# Side-chain replacements in a nanobody against an Anaeromyxobacter thioredoxin-like protein

The site posed a problem of mixed chemistry. A helix presented hydrophobic side chains beside polar and charged ones, while neighbouring loops, rich in glycine and threonine, offered comparatively little side-chain bulk. A binder had to cover this surface without stranding polar groups away from water. The target was a thioredoxin-like fold domain-containing protein from Anaeromyxobacter sp. PSR-1. All structures were modelled, and every statement about binding was a prediction drawn from those models rather than a measurement.

Target sequence: MPTIQVFGTGCAPCKTMLRNVETAVAELHLDLQVEQVTRVQKMLEAGITGTPTLMVNGEIKSVGRVLDVDAIKAILGASRAETSK

Starting nanobody: QVQLVESGGGLVQTGDSLRLSCAASGRTSSIKAMGWFRQAPGKERELVAAIDVRSGDTYYADFAKGRFTISRDNAKNMLYLRMSSLKPEDTAVYYCAALAPDPGGAPGQLYLYWGQGTQVTVSS

Modelled complex:
């Protein structure tokens, strides 16, 4: 099962990123929940260097920027292809 | 903006103890978490220990448990890493890091600020 995590403290860019990721998941018809990670200890443990951060299957895909829905769909589509192989 | 300056690294022998220090300056009241990372040649940088500034809660990587202690002096804005029972595999550049807002960023966005690093070499 793929994991999709959005690291952020609930700031406006972090909320927008979370919304865009949830939209991308819905448009790709993925039956999964996006985990929002807000605790700073968890951010350090995961090795993230800024917020918002998108992490898919334990790999950091974006740091410190808000991706649009299409960019996120491209990232998620690529990750699904690798996982299915 | 946060500036971090490490000190206390050096050459020691297996079994020795060493204390690393990190002086934080700049907008230190906004720091949310601090930690120590290390990077050995040819390896990825890895978290050694972290501390939540508000709660004081600490986290240690498995290799550090029982041997390393992270602590912070809030009044002096100092972060410490006490390392004991050092082994050759602890040889690395040790970096201080702070997770804090950036004045140029959006409200609530956090960034990881780094020091220059301090070399620790443990000889057998």
């Amino acid at each position: 099962m793929p994991t999709i995590q959005v690291f952020g403290t609930g700031c406006a860019p972090c909320k927008t990123m979370l919304r865009n990721v949830e939209t991308a998941v819905a448009e790709l018809h993925l039956d999964l929940q996006v985990e929002q990670v807000t605790r700073v200890q968890k951010m350090l443990e995961a090795g993230i260097t800024g917020t918002p951060t998108l992490m898919v299957n334990g790999e950091i895909k974006s740091v410190g920027r808000v991706l649009d829905v299409d960019a996120i769909k491209a990232i998620l589509g690529a990750s699904r292809a690798e996982t299915s192989k | 903006q946060v500036q971090l300056v490490e000190s206390g690294g050096g050459l020691v022998q297996t079994g020795d103890s060493l204390r690393l220090s990190c002086a934080a300056s700049g907008r230190t009241s906004s720091i949310k978490a601090m930690g120590w990372f290390r990077q050995a040649p040819g390896k990825e940088r890895e978290l050694v220990a972290a501390i939540d500034v508000r709660s004081g809660d600490t986290y240690y990587a498995d290799f550090a448990k029982g041997r390393f202690t992270i602590s912070r002096d809030n009044a002096k804005n100092m972060l410490y890493l006490r390392m004991s029972s050092l082994k050759p595999e602890d040889t690395a550049v040790y970096y201080c890091a702070a997770l804090a807002p950036d004045p140029g960023g959006a409200p609530g966005q956090l960034y990881l600020y780094w020091g220059q690093g301090t070399q620790v070499t443990v000889s057998s």

Numbering ran sequentially along each chain, and replacements were always in the nanobody. Each mutant was built on, and compared with, the current lead. Initially this was the starting design, which could not be placed reliably on the target.

## D to N at position 57 and A to I at position 106

This pair was predicted to be harmless. It removed a charge from CDR2 and added hydrophobic bulk to CDR3, but the binding mode remained uncertain, and the starting design was kept.

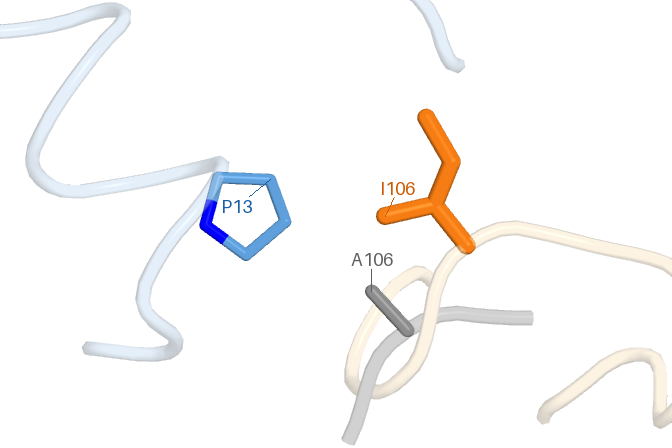
A to I at position 106 is shown near target P13, with the old side chain gray, the new one orange and target residues blue. Here and below, any dashes link polar atoms that lie close in one sampled model; some don't hold up in repeat predictions, and the text doesn't count them.

## A to W at position 106 and Q to I at position 109

The mutant underperformed the current lead in silico and was dropped. Both replacements made CDR3 more hydrophobic, but neither design had a dependable model, so contacts could not explain the decline.

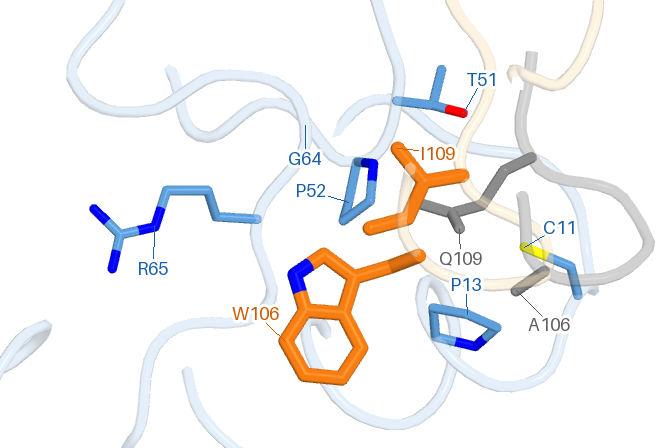
The replacements at positions 106 and 109 are shown with target C11, P13, T51 and P52.

## A to L at position 33 and L to W at position 99

A weaker binder was expected from this combination, which was set aside. Enlarging side chains in CDR1 and CDR3 left the orientation unresolved and the cause unknown.

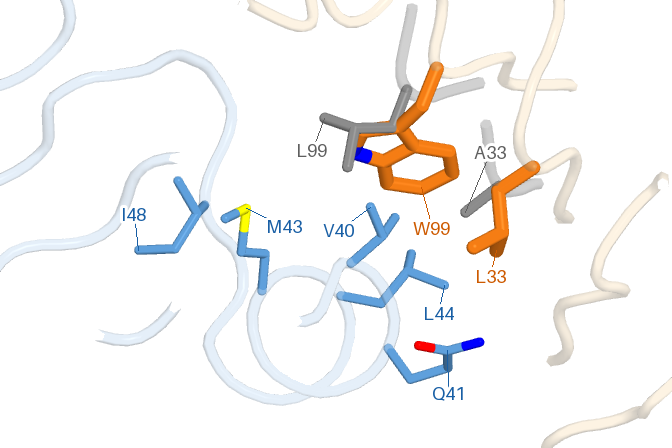
The replacements at positions 33 and 99 are shown with target V40, M43 and L44.

## L to F at position 99 and L to E at position 110

Predicted binding was essentially unchanged, and the current lead stayed. The mutant did yield interpretable CDR3 contacts: F99 lay against target V40 and M43, while E110 hydrogen-bonded to target T9 and T51 and paired its backbone with that of T51. These brought no evident net advantage.

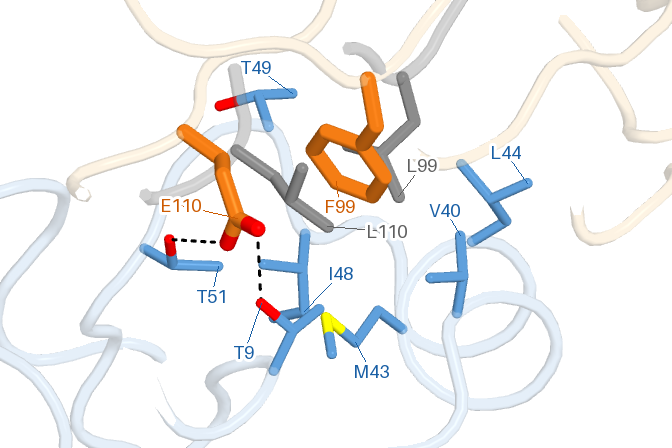
The replacements at positions 99 and 110 are shown with target T9, V40, M43 and T51.

## K to H at position 32 and Y to R at position 111

Together these replacements were predicted to be helpful, and the mutant became the current lead. The nanobody now had a defined orientation, yet H32 in CDR1 only grazed target T9 and V40, as R111 in CDR3 did target T49 and G50. Such light contacts did not account for the gain.

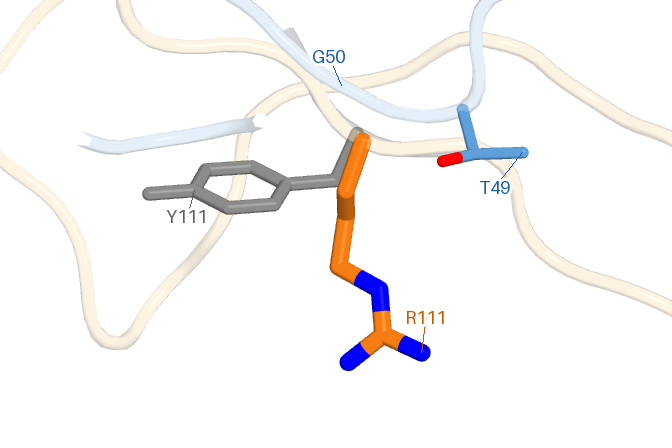
Y to R at position 111 is shown beside target T49 and G50.

## D to N at position 52 and L to G at position 110

The pair was predicted to destabilize the complex severely and was discarded. In the current lead, D52 of CDR2 rested on target V40, while L110 of CDR3 packed against target T51 and hydrogen-bonded to it through the backbone. The mutant had no reliable placement. Glycine may have loosened that backbone pairing, although loss of the D52 charge could also have been responsible.

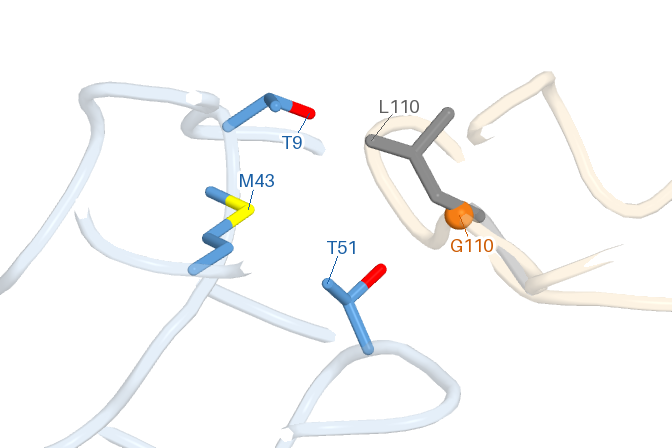
L to G at position 110 is overlaid on the earlier design's pose, with target T9, M43 and T51.

## A to P at position 50 and P to S at position 101

This mutant outperformed the current lead in silico and replaced it. In CDR2, A50 had touched target L44, whereas P50 reached both Q41 and L44, perhaps because its ring offered more nonpolar surface. Nanobody D52 also gained contact with target Q41, and nanobody Y59 formed hydrogen bonds to target E45 and the Q41 backbone. Position 101 in CDR3 made no lasting contact either way, though it might have influenced loop shape.

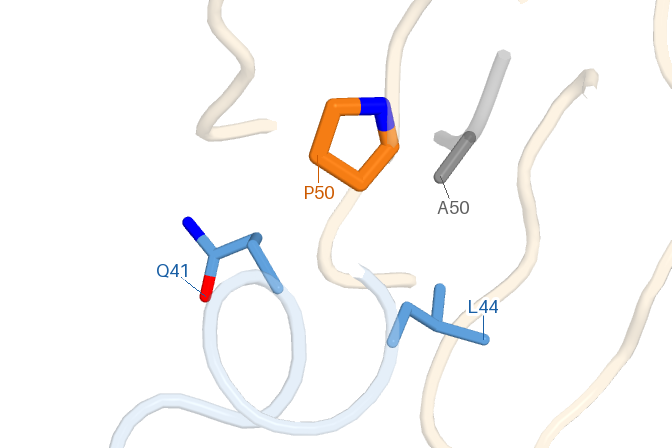
A to P at position 50 is shown against target Q41 and L44.

## D to L at position 52 and Q to I at position 109

The result was expected to be a much weaker binder and was not kept. D52 had lain against target V40 and Q41. Q109 in CDR3 had packed against target P13 and P52 and hydrogen-bonded to the backbone of T51 and G64, which an isoleucine side chain cannot do. The mutant lost its defined orientation, and the two effects could not be separated.

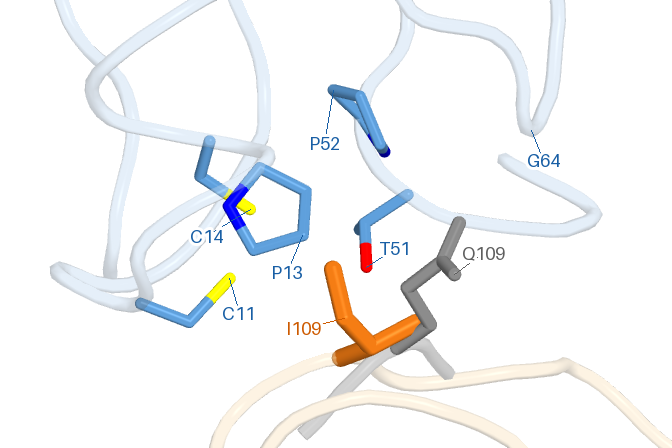
Q to I at position 109 is shown with target P13, T51, P52 and G64.

## G to S at position 35 and D to L at position 57

These replacements were predicted to be very harmful, leaving the current lead in place. G35 in CDR1 had only brushed target L44, and D57 had only brushed target Q41, yet the mutant could not be positioned with confidence. Those marginal contacts did not explain so large a loss.

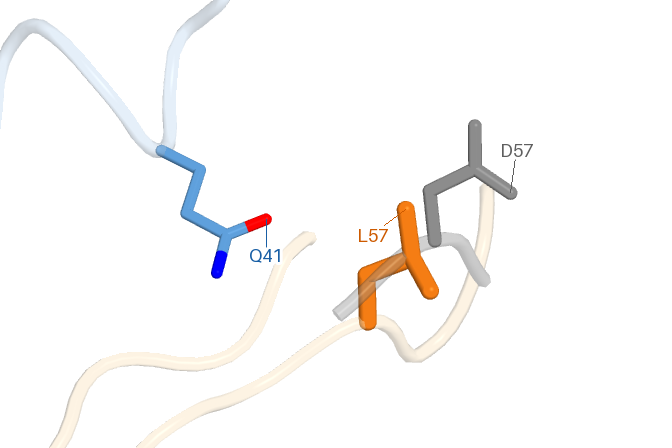
D to L at position 57 is shown near target Q41.

## G to R at position 35 and G to S at position 108

In silico, the mutant underperformed by a wide margin and was rejected. G35 had sat at the edge of target L44, and G108 in CDR3 had skimmed target T9, C11 and T51. No credible binding mode survived. Position 35 may have lacked room for a side chain, but a contribution from S108 was not excluded.

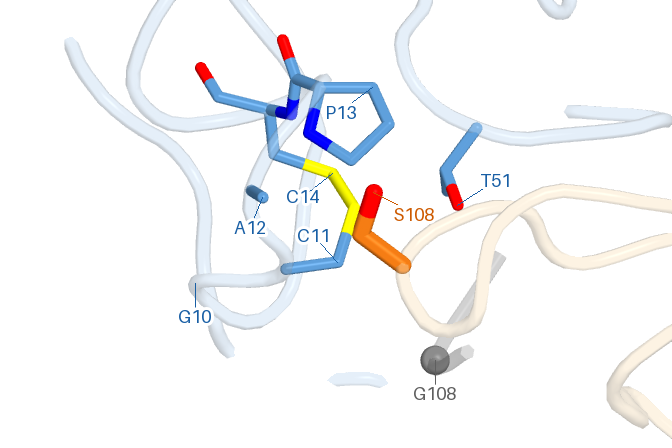
G to S at position 108 is overlaid on the earlier design's pose, with target G10, C11 and T51.

## G to D at position 35 and Y to G at position 59

Strong destabilization of the complex was predicted, and neither replacement was retained. Y59 in CDR2 had both packed against and hydrogen-bonded to target Q41 and E45. Glycine removed that side chain, while D35 introduced a charge where G35 had bordered hydrophobic target L44. Either could have caused the loss of a reliable placement.

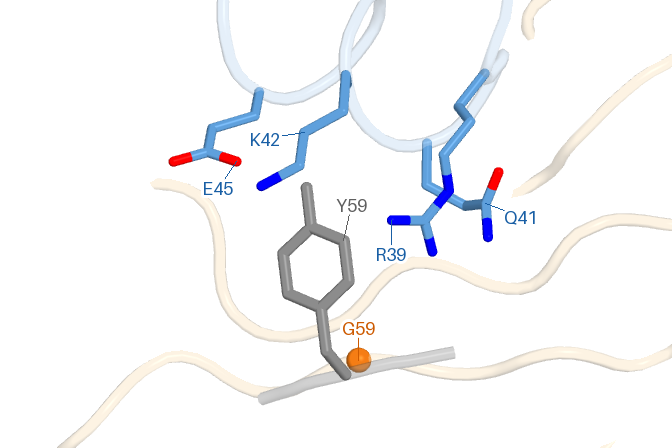
Y to G at position 59 is overlaid on the earlier design's pose, with target Q41 and E45.

## Y to S at position 59 and G to R at position 108

This mutant was expected to be a much stronger binder and became the current lead. S59 gave up the tyrosine's packing and its bond to target Q41 but kept a hydrogen bond to E45, suggesting that a small hydroxyl sufficed. Where G108 had made only glancing contact, R108 hydrogen-bonded through its backbone to target T9 and also bonded to the G10 backbone, despite lying near the like charge of target K15. Elsewhere, nanobody H32 settled onto target V40, and D57 took over from D52 in packing against target Q41. Neither replacement could be credited alone.

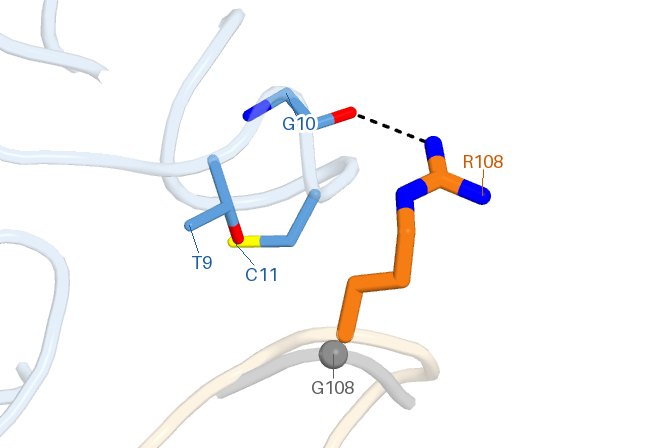
G to R at position 108 is shown with target T9, G10 and C11.

## G to Y at position 104 and G to L at position 105

The two replacements were predicted to stabilize the complex and were carried forward. Neither CDR3 position touched the target consistently, before or after. Nanobody R108 traded its backbone bond to target T9 for packing on G10, and framework F37 lost contact with target L44. These shifts did not explain the gain, although replacing adjacent glycines may have restrained the loop.

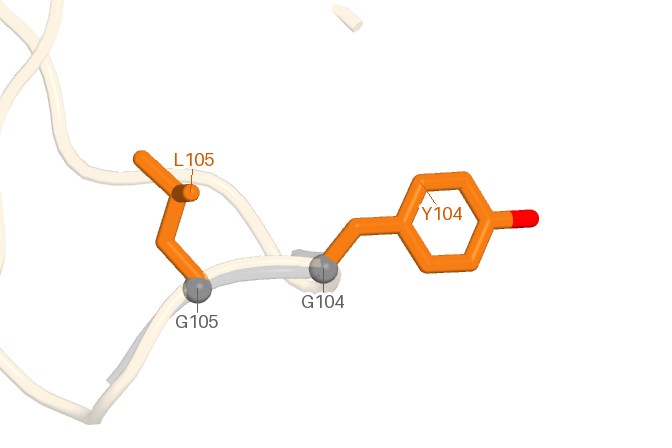
The replacements at positions 104 and 105 are shown, with no target residue close enough to be drawn.

## D to L at position 57 and Q to L at position 109

The mutant fell far behind the current lead in silico and was dropped. By now D57 formed a salt bridge with target R39 and packed against Q41, whereas L57 scarcely reached either. L109 kept the glutamine's contact with target C11 and added P13, but lost its hydrogen bond to the T51 backbone. Nanobody A106 also left target P13. Hydrophobic contact apparently did not compensate for the polar interactions lost.

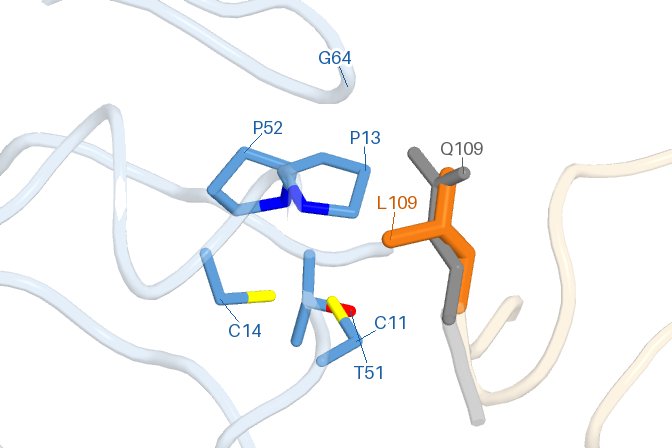
Q to L at position 109 is shown with target C11, P13 and T51.

## S to E at position 101 and R to G at position 108

This combination was predicted to be harmless, and the current lead was retained. Position 101 stayed clear of the target. G108 lacked the arginine's packing on target G10 and C11 but bonded through its backbone to T9, while nanobody Q109 gained contact with target P13 and P52. Arginine therefore seemed dispensable here, hinting that S59 had contributed to the earlier large gain.

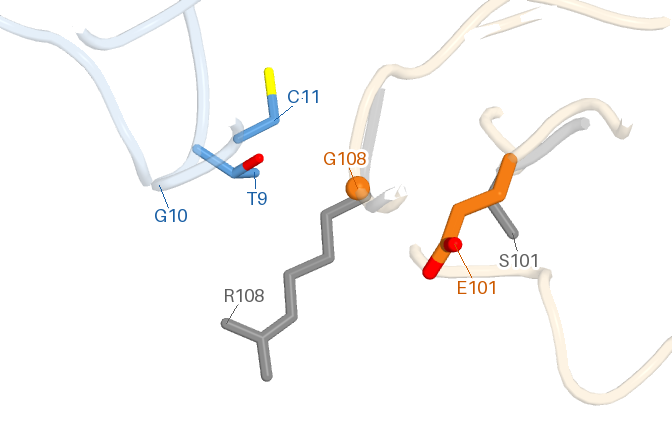
The replacements at positions 101 and 108 are shown with target T9, G10 and C11.

## P to I at position 50 and D to R at position 52

A far weaker binder was expected, so the current lead stood. I50 kept the proline's contacts with target Q41 and L44 and added E45, and R52 lay on target V40 as D52 had. However, nanobody D57 lost its salt bridge to target R39 and its packing on Q41. Added bulk or the reversed charge may have disturbed CDR2.

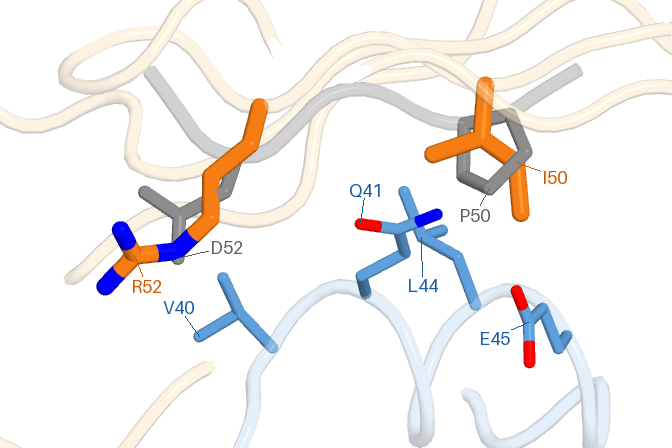
The replacements at positions 50 and 52 are shown with target V40, Q41, L44 and E45.

## D to L at position 52 and R to N at position 108

The pair was predicted to be highly harmful and was not adopted. L52 extended the aspartate's contact from target V40 to Q41, while N108 exchanged packing on target G10 and C11 for a backbone bond to T9. Nanobody H32 lost target V40, A33 lost L44, and the salt bridge between D57 and target R39 broke. Because a mutant lacking R108 had been tolerated, L52 was the likelier cause.

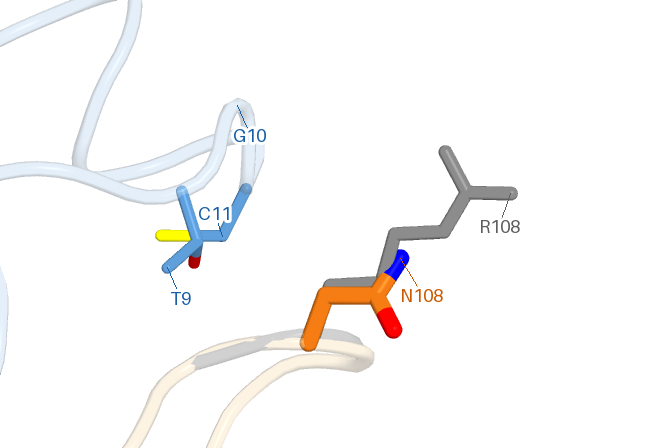
R to N at position 108 is shown with target T9, G10 and C11.

## M to F at position 34 and D to L at position 52

These replacements were predicted to destabilize the complex greatly and were discarded. Position 34 in CDR1 stayed at the fringe of target L44. L52 again reached target V40 and Q41, while nanobody A33 lost V40 and L44 and D57 again lost R39. The recurrence suggested that D52 helped hold CDR1 and CDR2 against the helix, although it was never replaced alone.

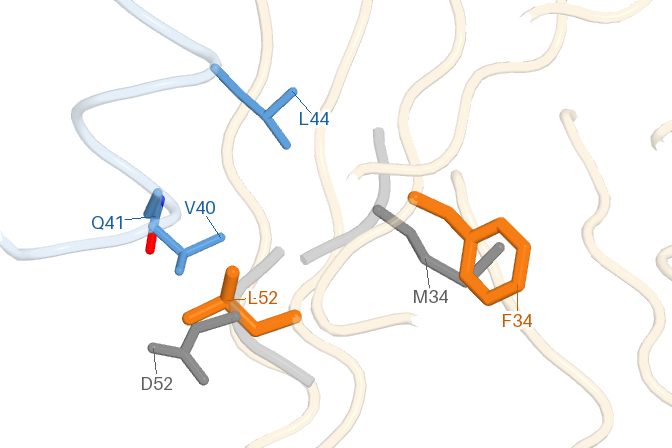
The replacements at positions 34 and 52 are shown with target V40, Q41 and L44.

## The final design and the preferences of the site

The best design was the mutant that introduced Y104 and L105, and it also carried H32, P50, S59, S101, R108 and R111. Its interface was modelled with confidence, and it far outperformed the starting design in silico.

Final nanobody: QVQLVESGGGLVQTGDSLRLSCAASGRTSSIHAMGWFRQAPGKERELVAPIDVRSGDTSYADFAKGRFTISRDNAKNMLYLRMSSLKPEDTAVYYCAALASDPYLAPRQLRLYWGQGTQVTVSS

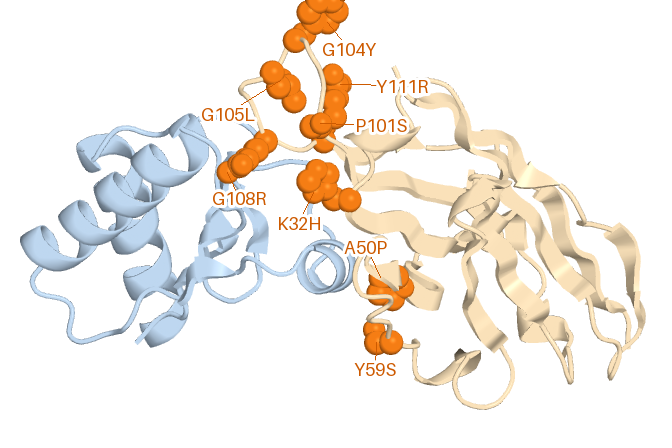
The whole final complex is shown with the target pale blue, the nanobody pale orange and the side chains that differ from the start as orange spheres.

Along the target helix, the predictions favored modestly sized side chains over the hydrophobic patch: nanobody H32, A33, P50 and L99 covered target V40, M43 and L44, while framework L47 lay against target E45. At the margins they favored polar partners, with an acid at position 57 for target R39 and a small hydroxyl at position 59 for target E45.

Along the target loops, they favored backbone pairing, of nanobody L110 with target T51 and L112 with target T49, together with a side chain at position 109 able to hydrogen-bond to the T51 backbone. Nanobody A106 and R108 added packing on target P13, G10 and C11, although glycine also served at position 108. Replacing the glycines at positions 104 and 105 was favored without direct contact.

The predictions argued against replacing D52 or G35, against leucine at position 57, against aliphatic residues at position 109 and, less firmly, against glycine at position 110. Each of these cautions rested on paired replacements, but together they suggested that extra hydrophobic contact was a poor exchange for the polar interactions positioning the loops.